# Editing a minibinder against ribosomal protein uL18

The target is bacterial large ribosomal subunit protein uL18: MAKLTRKQRLSRRHRRIRKHVSGTPERPRLFVRRSLRHMVACLIDDVEGKTLLALTTDSAKFRAAVSGSKTSQAEALGTCLAEKAKEQGITRVVFDRGGHPYHGRVKALAEKARENGLEF

The starting binder is a helical miniprotein of 71 residues: EDFYDFLESMDPQDKQSGAFLRALEAYERGDARELRRIKDAVVERARAEFVEFGDFVRAMFDEGIEEVESQ

A model of the two together, with the target as the first chain:
Amino acid sequence: MAKLTRKQRLSRRHRRIRKHVSGTPERPRLFVRRSLRHMVACLIDDVEGKTLLALTTDSAKFRAAVSGSKTSQAEALGTCLAEKAKEQGITRVVFDRGGHPYHGRVKALAEKARENGLEF
Amino acid sequence: EDFYDFLESMDPQDKQSGAFLRALEAYERGDARELRRIKDAVVERARAEFVEFGDFVRAMFDEGIEEVESQ
Repeated sequence: MAKLTRKQRLSRRHRRIRKHVSGTPERPRLFVRRSLRHMVACLIDDVEGKTLLALTTDSAKFRAAVSGSKTSQAEALGTCLAEKAKEQGITRVVFDRGGHPYHGRVKALAEKARENGLEF
Repeated sequence: EDFYDFLESMDPQDKQSGAFLRALEAYERGDARELRRIKDAVVERARAEFVEFGDFVRAMFDEGIEEVESQ
């Protein structure tokens, strides 16, 4: 018998039915992942295989500027992401939240990014 | 949970090296030594692109290795 955790079983189901999300220079992939305490958000050009932008709540600069709950930090990351994307002329992205549901920190980041001009 | 999802999401994007696939397989079988060997290479590559991304990759691997060793 296979010995899989509940998380592993859920991931296998998601892998089977999940669409592959891909970015371009004109519409990069907004890659969002979380750890227990932090988040990362990247804009990725899958055509060139380049990461255009990467932000994390774990960086010293971010921690010095932002405090509060994990959700508040996710909101701030979304705001900062949209601002930096705009500086590079990027307004349209394809959202890649992986296997994370659209709620909590993932939603907070996405909603703030949209509020600040990112379209997805 | 989070480490597994992370590795799974990285595999399609790293087809040439196959490192994240090997990490996923090592994680599934509880092989902490293999995870450590893979970590150093992938973290260094990720940090060369963006230091912040590389540091996040390191944190994810450290969490996954600790999880495996605690079982």

The site is mostly a face of the target's β-sheet and its adjoining loops, where hydrophobic side chains lie among arginines. From binder helix 1, Phe6 and Met10 rest on target Phe31, while Ser9 hydrogen-bonds to target Arg33. From helix 4, Phe53 meets target Cys42, and Phe56 settles between the strands carrying target Arg33 and Val40. The binder loop just before helix 4 runs along target residues Thr51 to Ala54.

All structures and outcomes here come from a structural model, so they are plausible predictions that no experiment has checked. Each trial edits the best design so far, called the parent.

## Trial 1: Ser9Arg and Met10Leu

Both edits fall in helix 1, where Ser9 bonds to target Arg33 and Met10 leans on target Phe31. Predicted binding with the pair worsens, and the parent stays. The variant cannot be placed reliably, and either edit could be responsible, though an arginine beside target Arg33 may well be repelled.

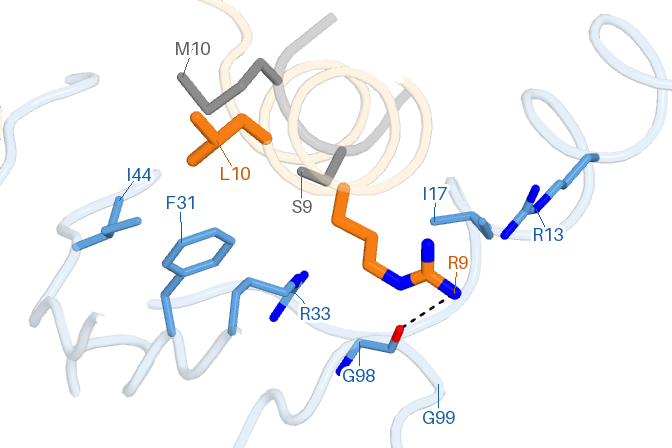
Ser9Arg and Met10Leu near target Phe31 and Arg33, with old side chains in gray, new ones in orange and target residues in blue. In every panel, a dashed line is a polar contact in that particular model; a bond that most other predictions lack is treated as absent in the text.

## Trial 2: Gln13Arg

Gln13, in helix 1, has no lasting contact with the target. Set against the parent, the Gln13Arg variant is about indistinguishable in modelled binding and is not kept. The arginine reaches target Ile44 and hydrogen-bonds to target Thr51, perhaps gaining only enough to pay for ordering a long side chain.

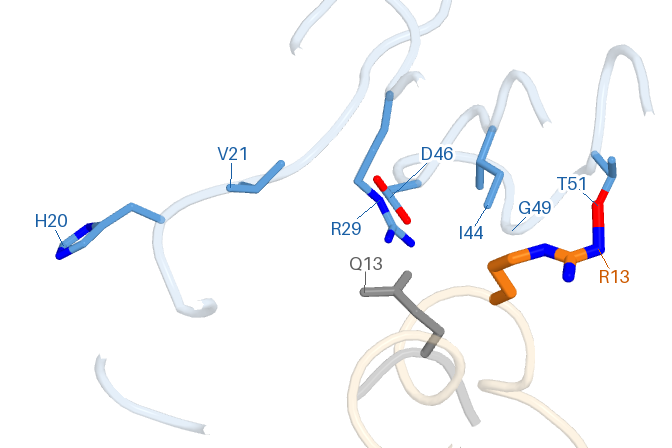
Gln13Arg with target Arg29, Ile44 and Thr51.

## Trial 3: Phe50His

Phe50, in the loop before helix 4, lies across target Thr51, Leu52, Leu53 and Ala54. With histidine here, predicted binding goes up, and the edit is carried forward.

His50 still touches target Thr51 and Ala54 and adds a hydrogen bond to the Thr51 backbone. The binder also shifts, letting Glu52 and Glu63 bond to the backbone of target Thr56 and Arg37, respectively. A smaller, polar ring probably suits this strand and lets helix 4 seat better.

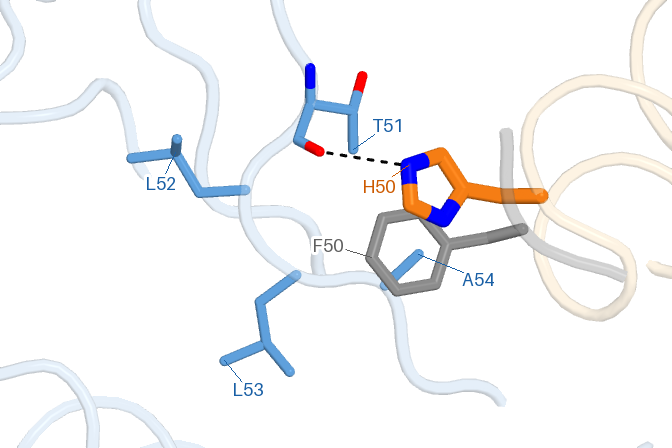
Phe50His beside target Thr51, Leu52, Leu53 and Ala54.

## Trial 4: Ala59Asp

Ala59, in helix 4, only grazes target Asp58. Computed binding with Ala59Asp worsens sharply, so alanine stays. No dependable pose emerges, but the likely trouble is one carboxylate pushed against another.

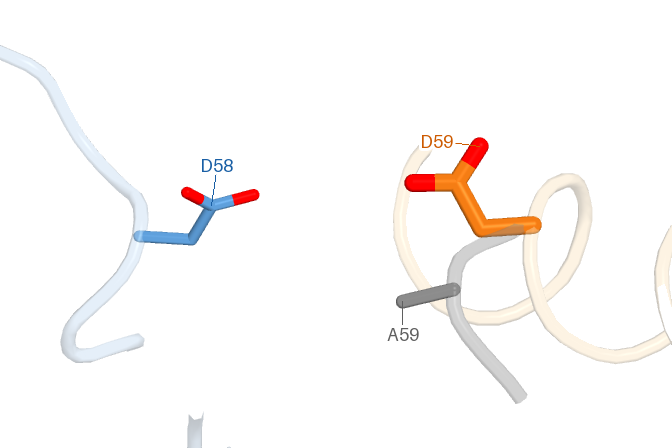
Ala59Asp next to target Asp58.

## Trial 5: Glu52Lys

Glu52, early in helix 4, contacts target Leu55, Thr56 and Ser59 and bonds to the Thr56 backbone. Compared with the parent, the lysine variant is predicted to be far inferior and is dropped. Its placement is uncertain. Lysine cannot accept a hydrogen bond as a carboxylate does, and its charge may be unwelcome on so basic a target.

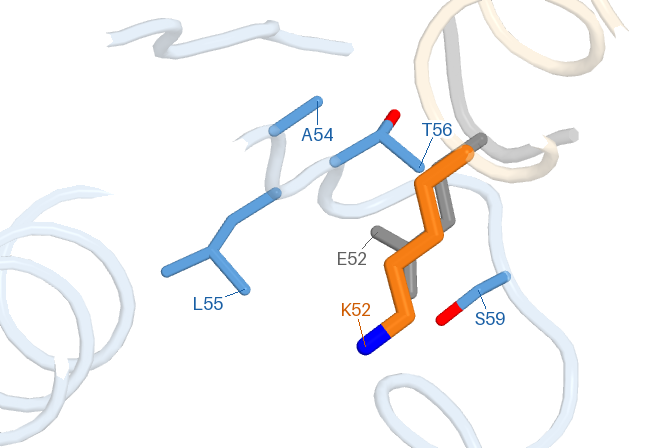
Glu52Lys with target Leu55, Thr56 and Ser59.

## Trial 6: Tyr27Glu

Tyr27 sits in helix 2 and makes no persistent target contact. With glutamate here, expected binding goes down steeply, and the parent stands. The model settles on no pose, and the contacts do not explain the loss. The tyrosine may help hold the binder's own helices together.

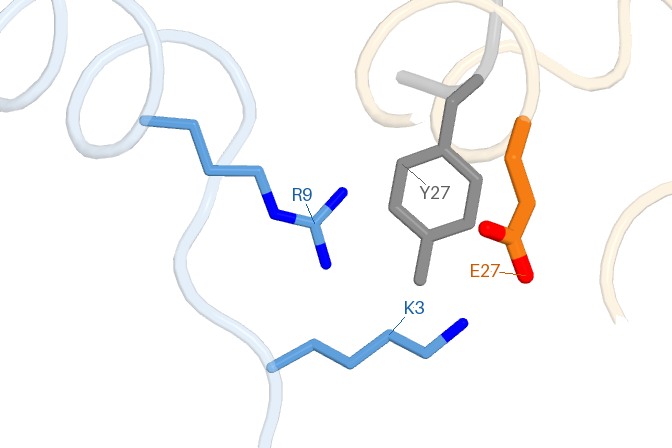
Tyr27Glu laid onto the parent's pose, with target Lys3 and Arg9.

## Trial 7: Tyr4Asp and Phe56Trp

Tyr4, in helix 1, touches target Arg9, while Phe56, in helix 4, nestles among target Arg33, Arg34, Ser35, His38, Met39 and Val40. Predicted binding with these edits worsens greatly, and neither is kept. There is no trustworthy pose to inspect. Tryptophan may be too bulky for the pocket, but losing the tyrosine could also matter.

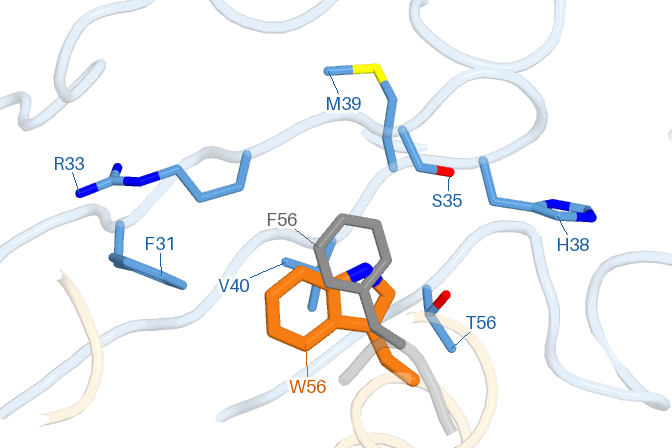
Phe56Trp among target Phe31, Arg33, His38 and Val40.

## Trial 8: Glu1Lys

Glu1, at the binder's amino terminus, has no regular partner on the target. Against the parent, the Glu1Lys variant comes out about level in computed binding and is not adopted. Lysine finds no partner either, which probably explains why reversing the charge matters so little.

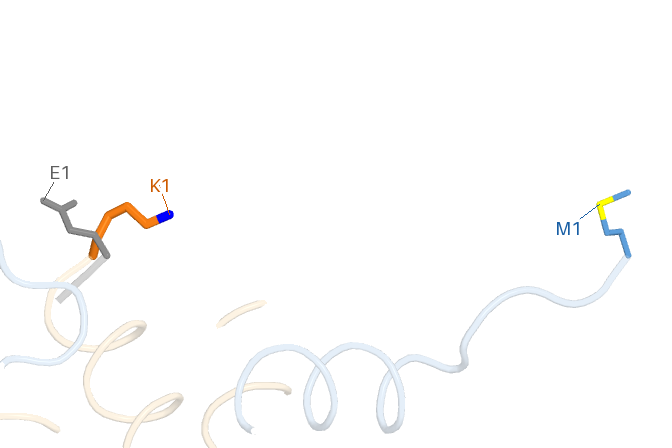
Glu1Lys with target Met1.

## Trial 9: Phe56Trp and Glu63Ser

Phe56 fills its pocket, and farther along helix 4, Glu63 hydrogen-bonds to the target's Ser35 to Arg37 loop and forms a salt bridge with that arginine. With both replaced, modelled binding goes down, and the parent remains. The variant has no well-defined pose. Tryptophan is suspect, having featured in both this loss and that of trial 7, but serine may also be too short to grip the loop.

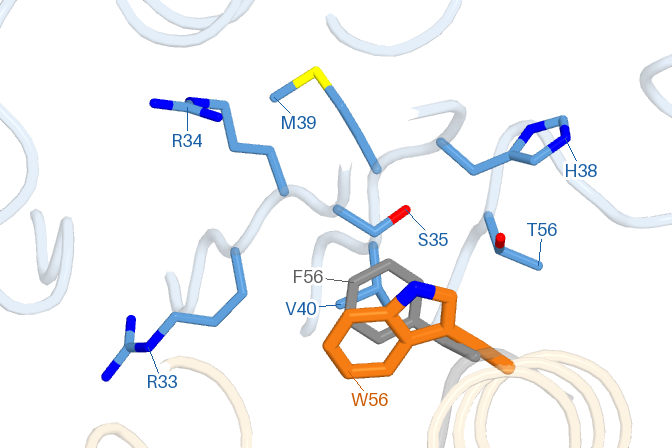
Phe56Trp with target Arg33, Ser35, His38 and Val40.

## Trial 10: Pro12Arg

Pro12, in helix 1, has no stable hold on the target. Predicted binding with Pro12Arg improves, making this the new parent.

The arginine only brushes target Arg18 and His20, but binder Tyr4 now meets target His14, and binder Gln13 hydrogen-bonds to target Arg29. The benefit may be indirect, with the removal of proline freeing the helix to lie more comfortably.

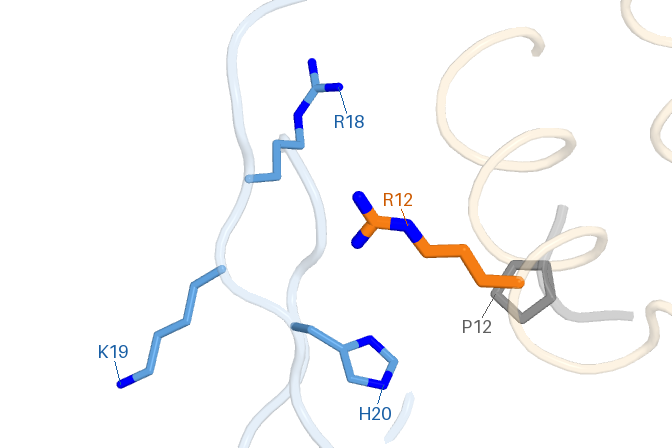
Pro12Arg near target Arg18, Lys19 and His20.

## Trial 11: Phe56Ser

This edit changes Phe56 alone, in its pocket between target Arg33 and Val40. Set beside the parent, the serine variant is far inferior in predicted binding and is discarded. It cannot be positioned with confidence. Serine presumably leaves the pocket empty, which marks the phenyl ring as a likely anchor.

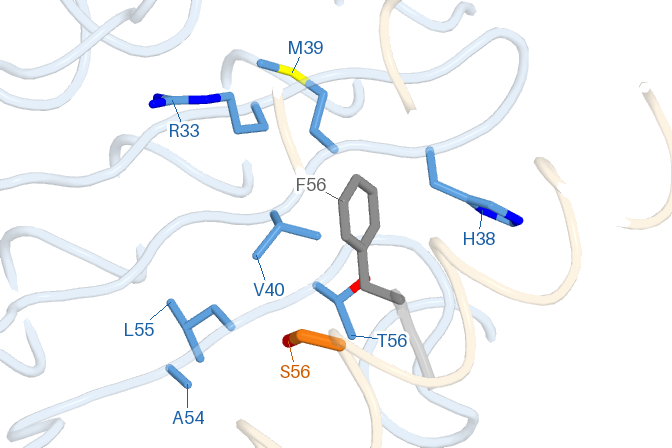
Phe56Ser among target Arg33, His38, Met39 and Val40.

## Trial 12: Arg29Asp

The binder's own Arg29, in helix 2, has no sustained contact with the target. Computed binding with Arg29Asp worsens, and arginine is retained. The aspartate just reaches target Lys7, which does not account for the loss. Aspartate's poor fit in helices is one possibility.

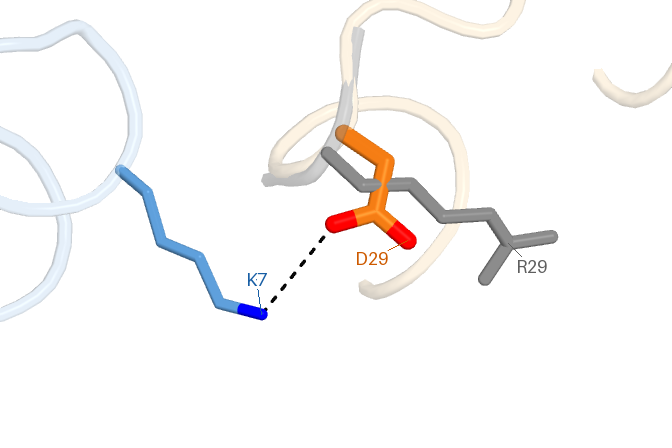
Binder Arg29Asp near target Lys7.

## Trial 13: Gln13Arg and Ala59Met

In this parent, Gln13 bonds to target Arg29, and Ala59 skims target Asp58. With both edits, predicted binding falls a long way, so the parent stays.

Binder Arg13 contacts target Ile44, Gly49 and Thr51, and Met59 presses on target Ser35 and His38. Meanwhile, helix 1 loses contacts with target Arg33 and Arg34. Gln13Arg was neutral earlier, which points toward crowding by methionine, but the binder now has Arg12 next door, so the blame is uncertain.

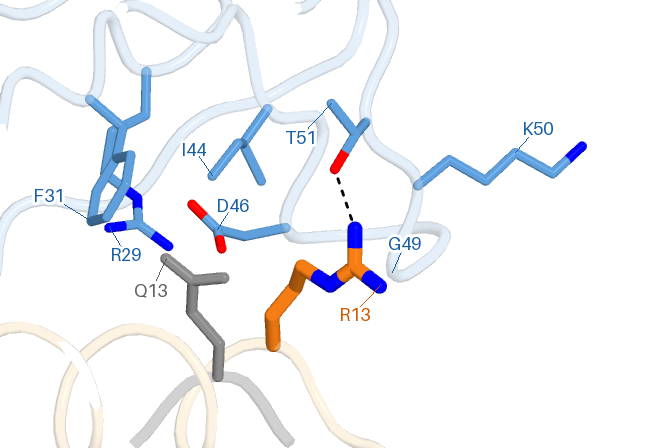
Gln13Arg with target Arg29, Ile44, Gly49 and Thr51.

## Trial 14: Glu52Asp

Glu52 lies against target Leu55, Thr56 and Ser59, bonded to the Thr56 backbone. Modelled binding with Glu52Asp holds, and the parent is unchanged. Aspartate preserves that bond and touches target Ala54 in place of Ser59, while binder Tyr4 and Tyr27 lose contacts elsewhere. Taken with the lysine result, this suggests that the carboxylate matters more than side-chain length.

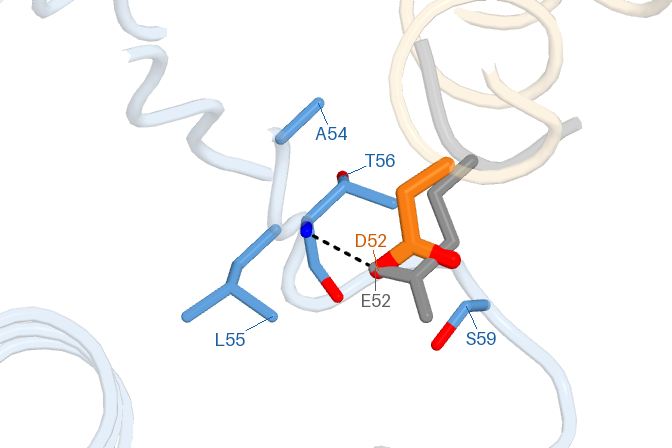
Glu52Asp with target Ala54, Leu55, Thr56 and Ser59.

## Trial 15: Ser9Gly and Asp55Asn

Ser9 touches target Phe31 and bonds to target Arg33, while Asp55, in helix 4, sits at the fringe of target Asp58. Weighed against the parent, this variant is superior in predicted binding, and both edits go forward.

The Gly9 backbone bonds to target Arg29, binder Asp5 bonds to target Arg33 and Gly99, and Met10 rests on target Phe31. In exchange, binder Gln13 leaves target Arg29, and His50 loses its hydrogen bond. Asn55 remains marginal to target Asp58. Glycine may allow a closer approach and asparagine may ease repulsion, but their contributions cannot be separated.

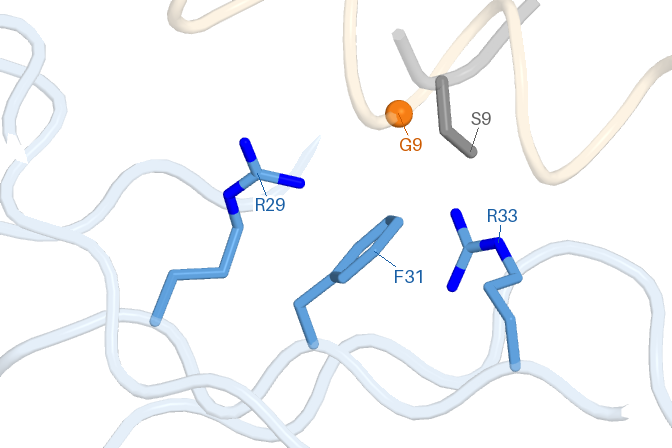
Ser9Gly with target Arg29, Phe31 and Arg33.

## Trial 16: Asp2Ala and Ile38Leu

Asp2, in helix 1, forms a salt bridge with target Arg34 and a hydrogen bond with target His100. Ile38, in helix 3, makes no consistent target contact. With the pair, computed binding goes up, and both edits join the parent.

Ala2 scarcely reaches the old partners, and Leu38 stays off the interface, so the contacts offer no explanation. Exposed salt bridges are often worth little, and either edit might stabilize its helix.

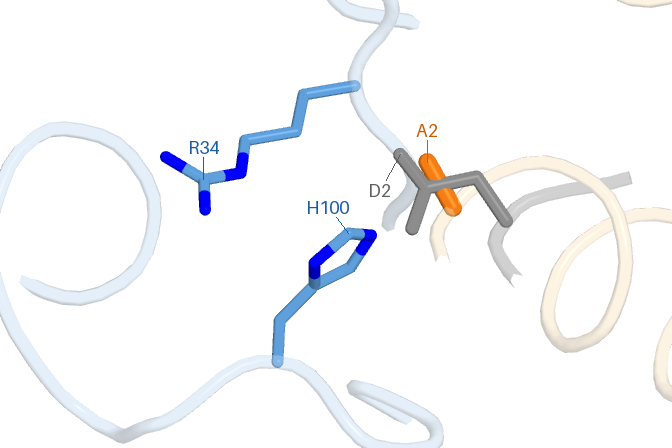
Asp2Ala near target Arg34 and His100.

## Trial 17: Gln13Ser and Glu63Leu

Gln13 now lies on target Ile44 and Gly49 and bonds to target Thr51. Glu63 touches target Ser35 and bonds to the backbone of target Leu36. Predicted binding with these edits worsens, and both are left behind. Ser13 makes only glancing contacts and Leu63 none that last, so lost polar contacts at either position could be the cause.

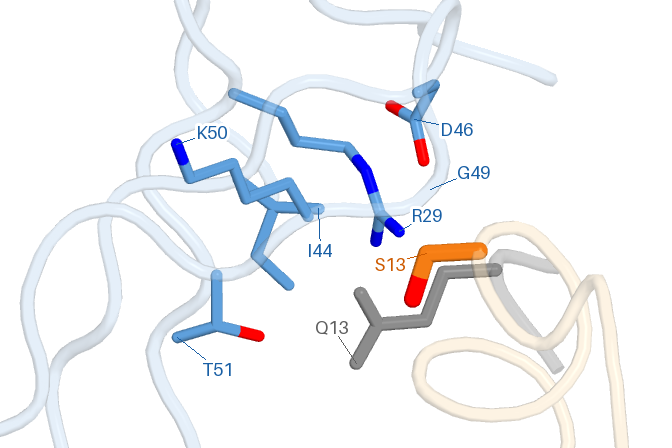
Gln13Ser with target Arg29, Ile44, Asp46, Gly49 and Thr51.

## Trial 18: Gly9Ser and Arg12Ser

Gly9 bonds through its backbone to target Arg29. Binder Arg12 by now lies against target His20 and Arg29, bonds to the backbone of target Val21 and pairs with target Asp96, despite the like charges of target Arg29 and Arg33 nearby. Against the parent, the double serine variant is far inferior in modelled binding and is not kept.

The binder shifts. Ser9 regains its bond to target Arg33, Ser12 finds no steady partner, and binder Glu8 and Met10 let go of target His20 and Phe31, respectively. New polar contacts from binder Asp5, Gln13 and Glu52 apparently do not compensate. Either edit could have unseated helix 1.

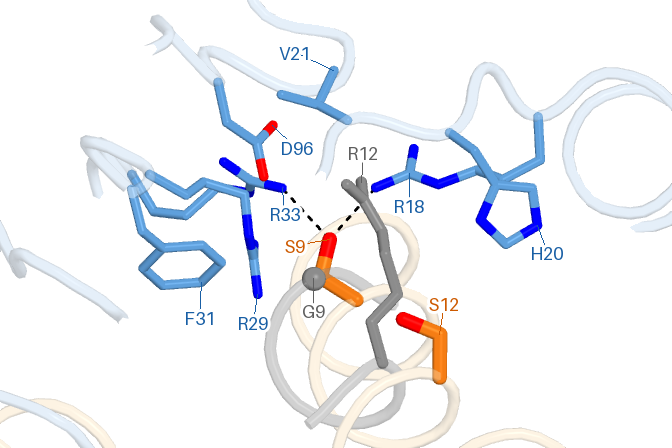
Gly9Ser and Arg12Ser with target His20, Val21, Arg29, Arg33 and Asp96.

## The final design

The best design carries Asp2Ala, Ser9Gly, Pro12Arg, Ile38Leu, Phe50His and Asp55Asn, and is predicted to bind far better than the starting one.

Its sequence is: EAFYDFLEGMDRQDKQSGAFLRALEAYERGDARELRRLKDAVVERARAEHVEFGNFVRAMFDEGIEEVESQ

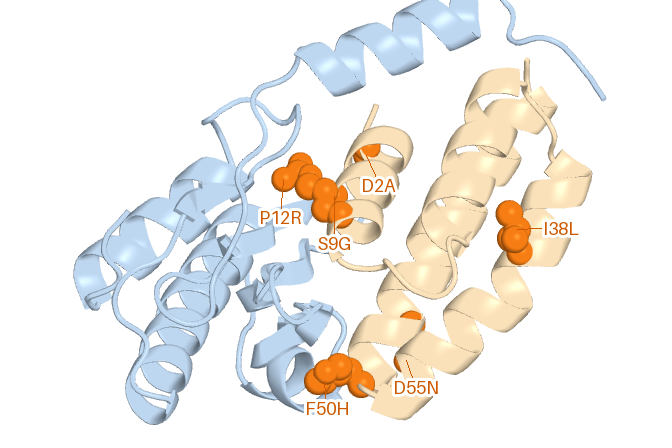
The whole final complex, with the target in pale blue, the binder in pale orange and side chains that differ from the start as orange spheres.

## What this target wants

The predictions favor two helices laying hydrophobic side chains on the sheet: binder Phe6 and Met10 on target Phe31, Phe53 on target Val40 and Cys42, and Phe56 in the pocket beside target His38. The case for a phenyl ring is strongest at binder position 56.

Around that core, they favor polar groups, several of which reach the target's backbone. On the binder, that means histidine at 50, a carboxylate at 52, and arginine at 12, which ends up paired with target Asp96. Glycine at 9, glutamine at 13, a neutral amide at 55 and glutamate at 63 also look useful, though that evidence comes from paired edits.

The predictions disfavor serine at binder position 56 and probably tryptophan too, lysine at 52, and an acid or possibly any bulkier replacement for Ala59. They also argue against acids in place of binder Tyr27 and Arg29, even though both lie outside the main interface.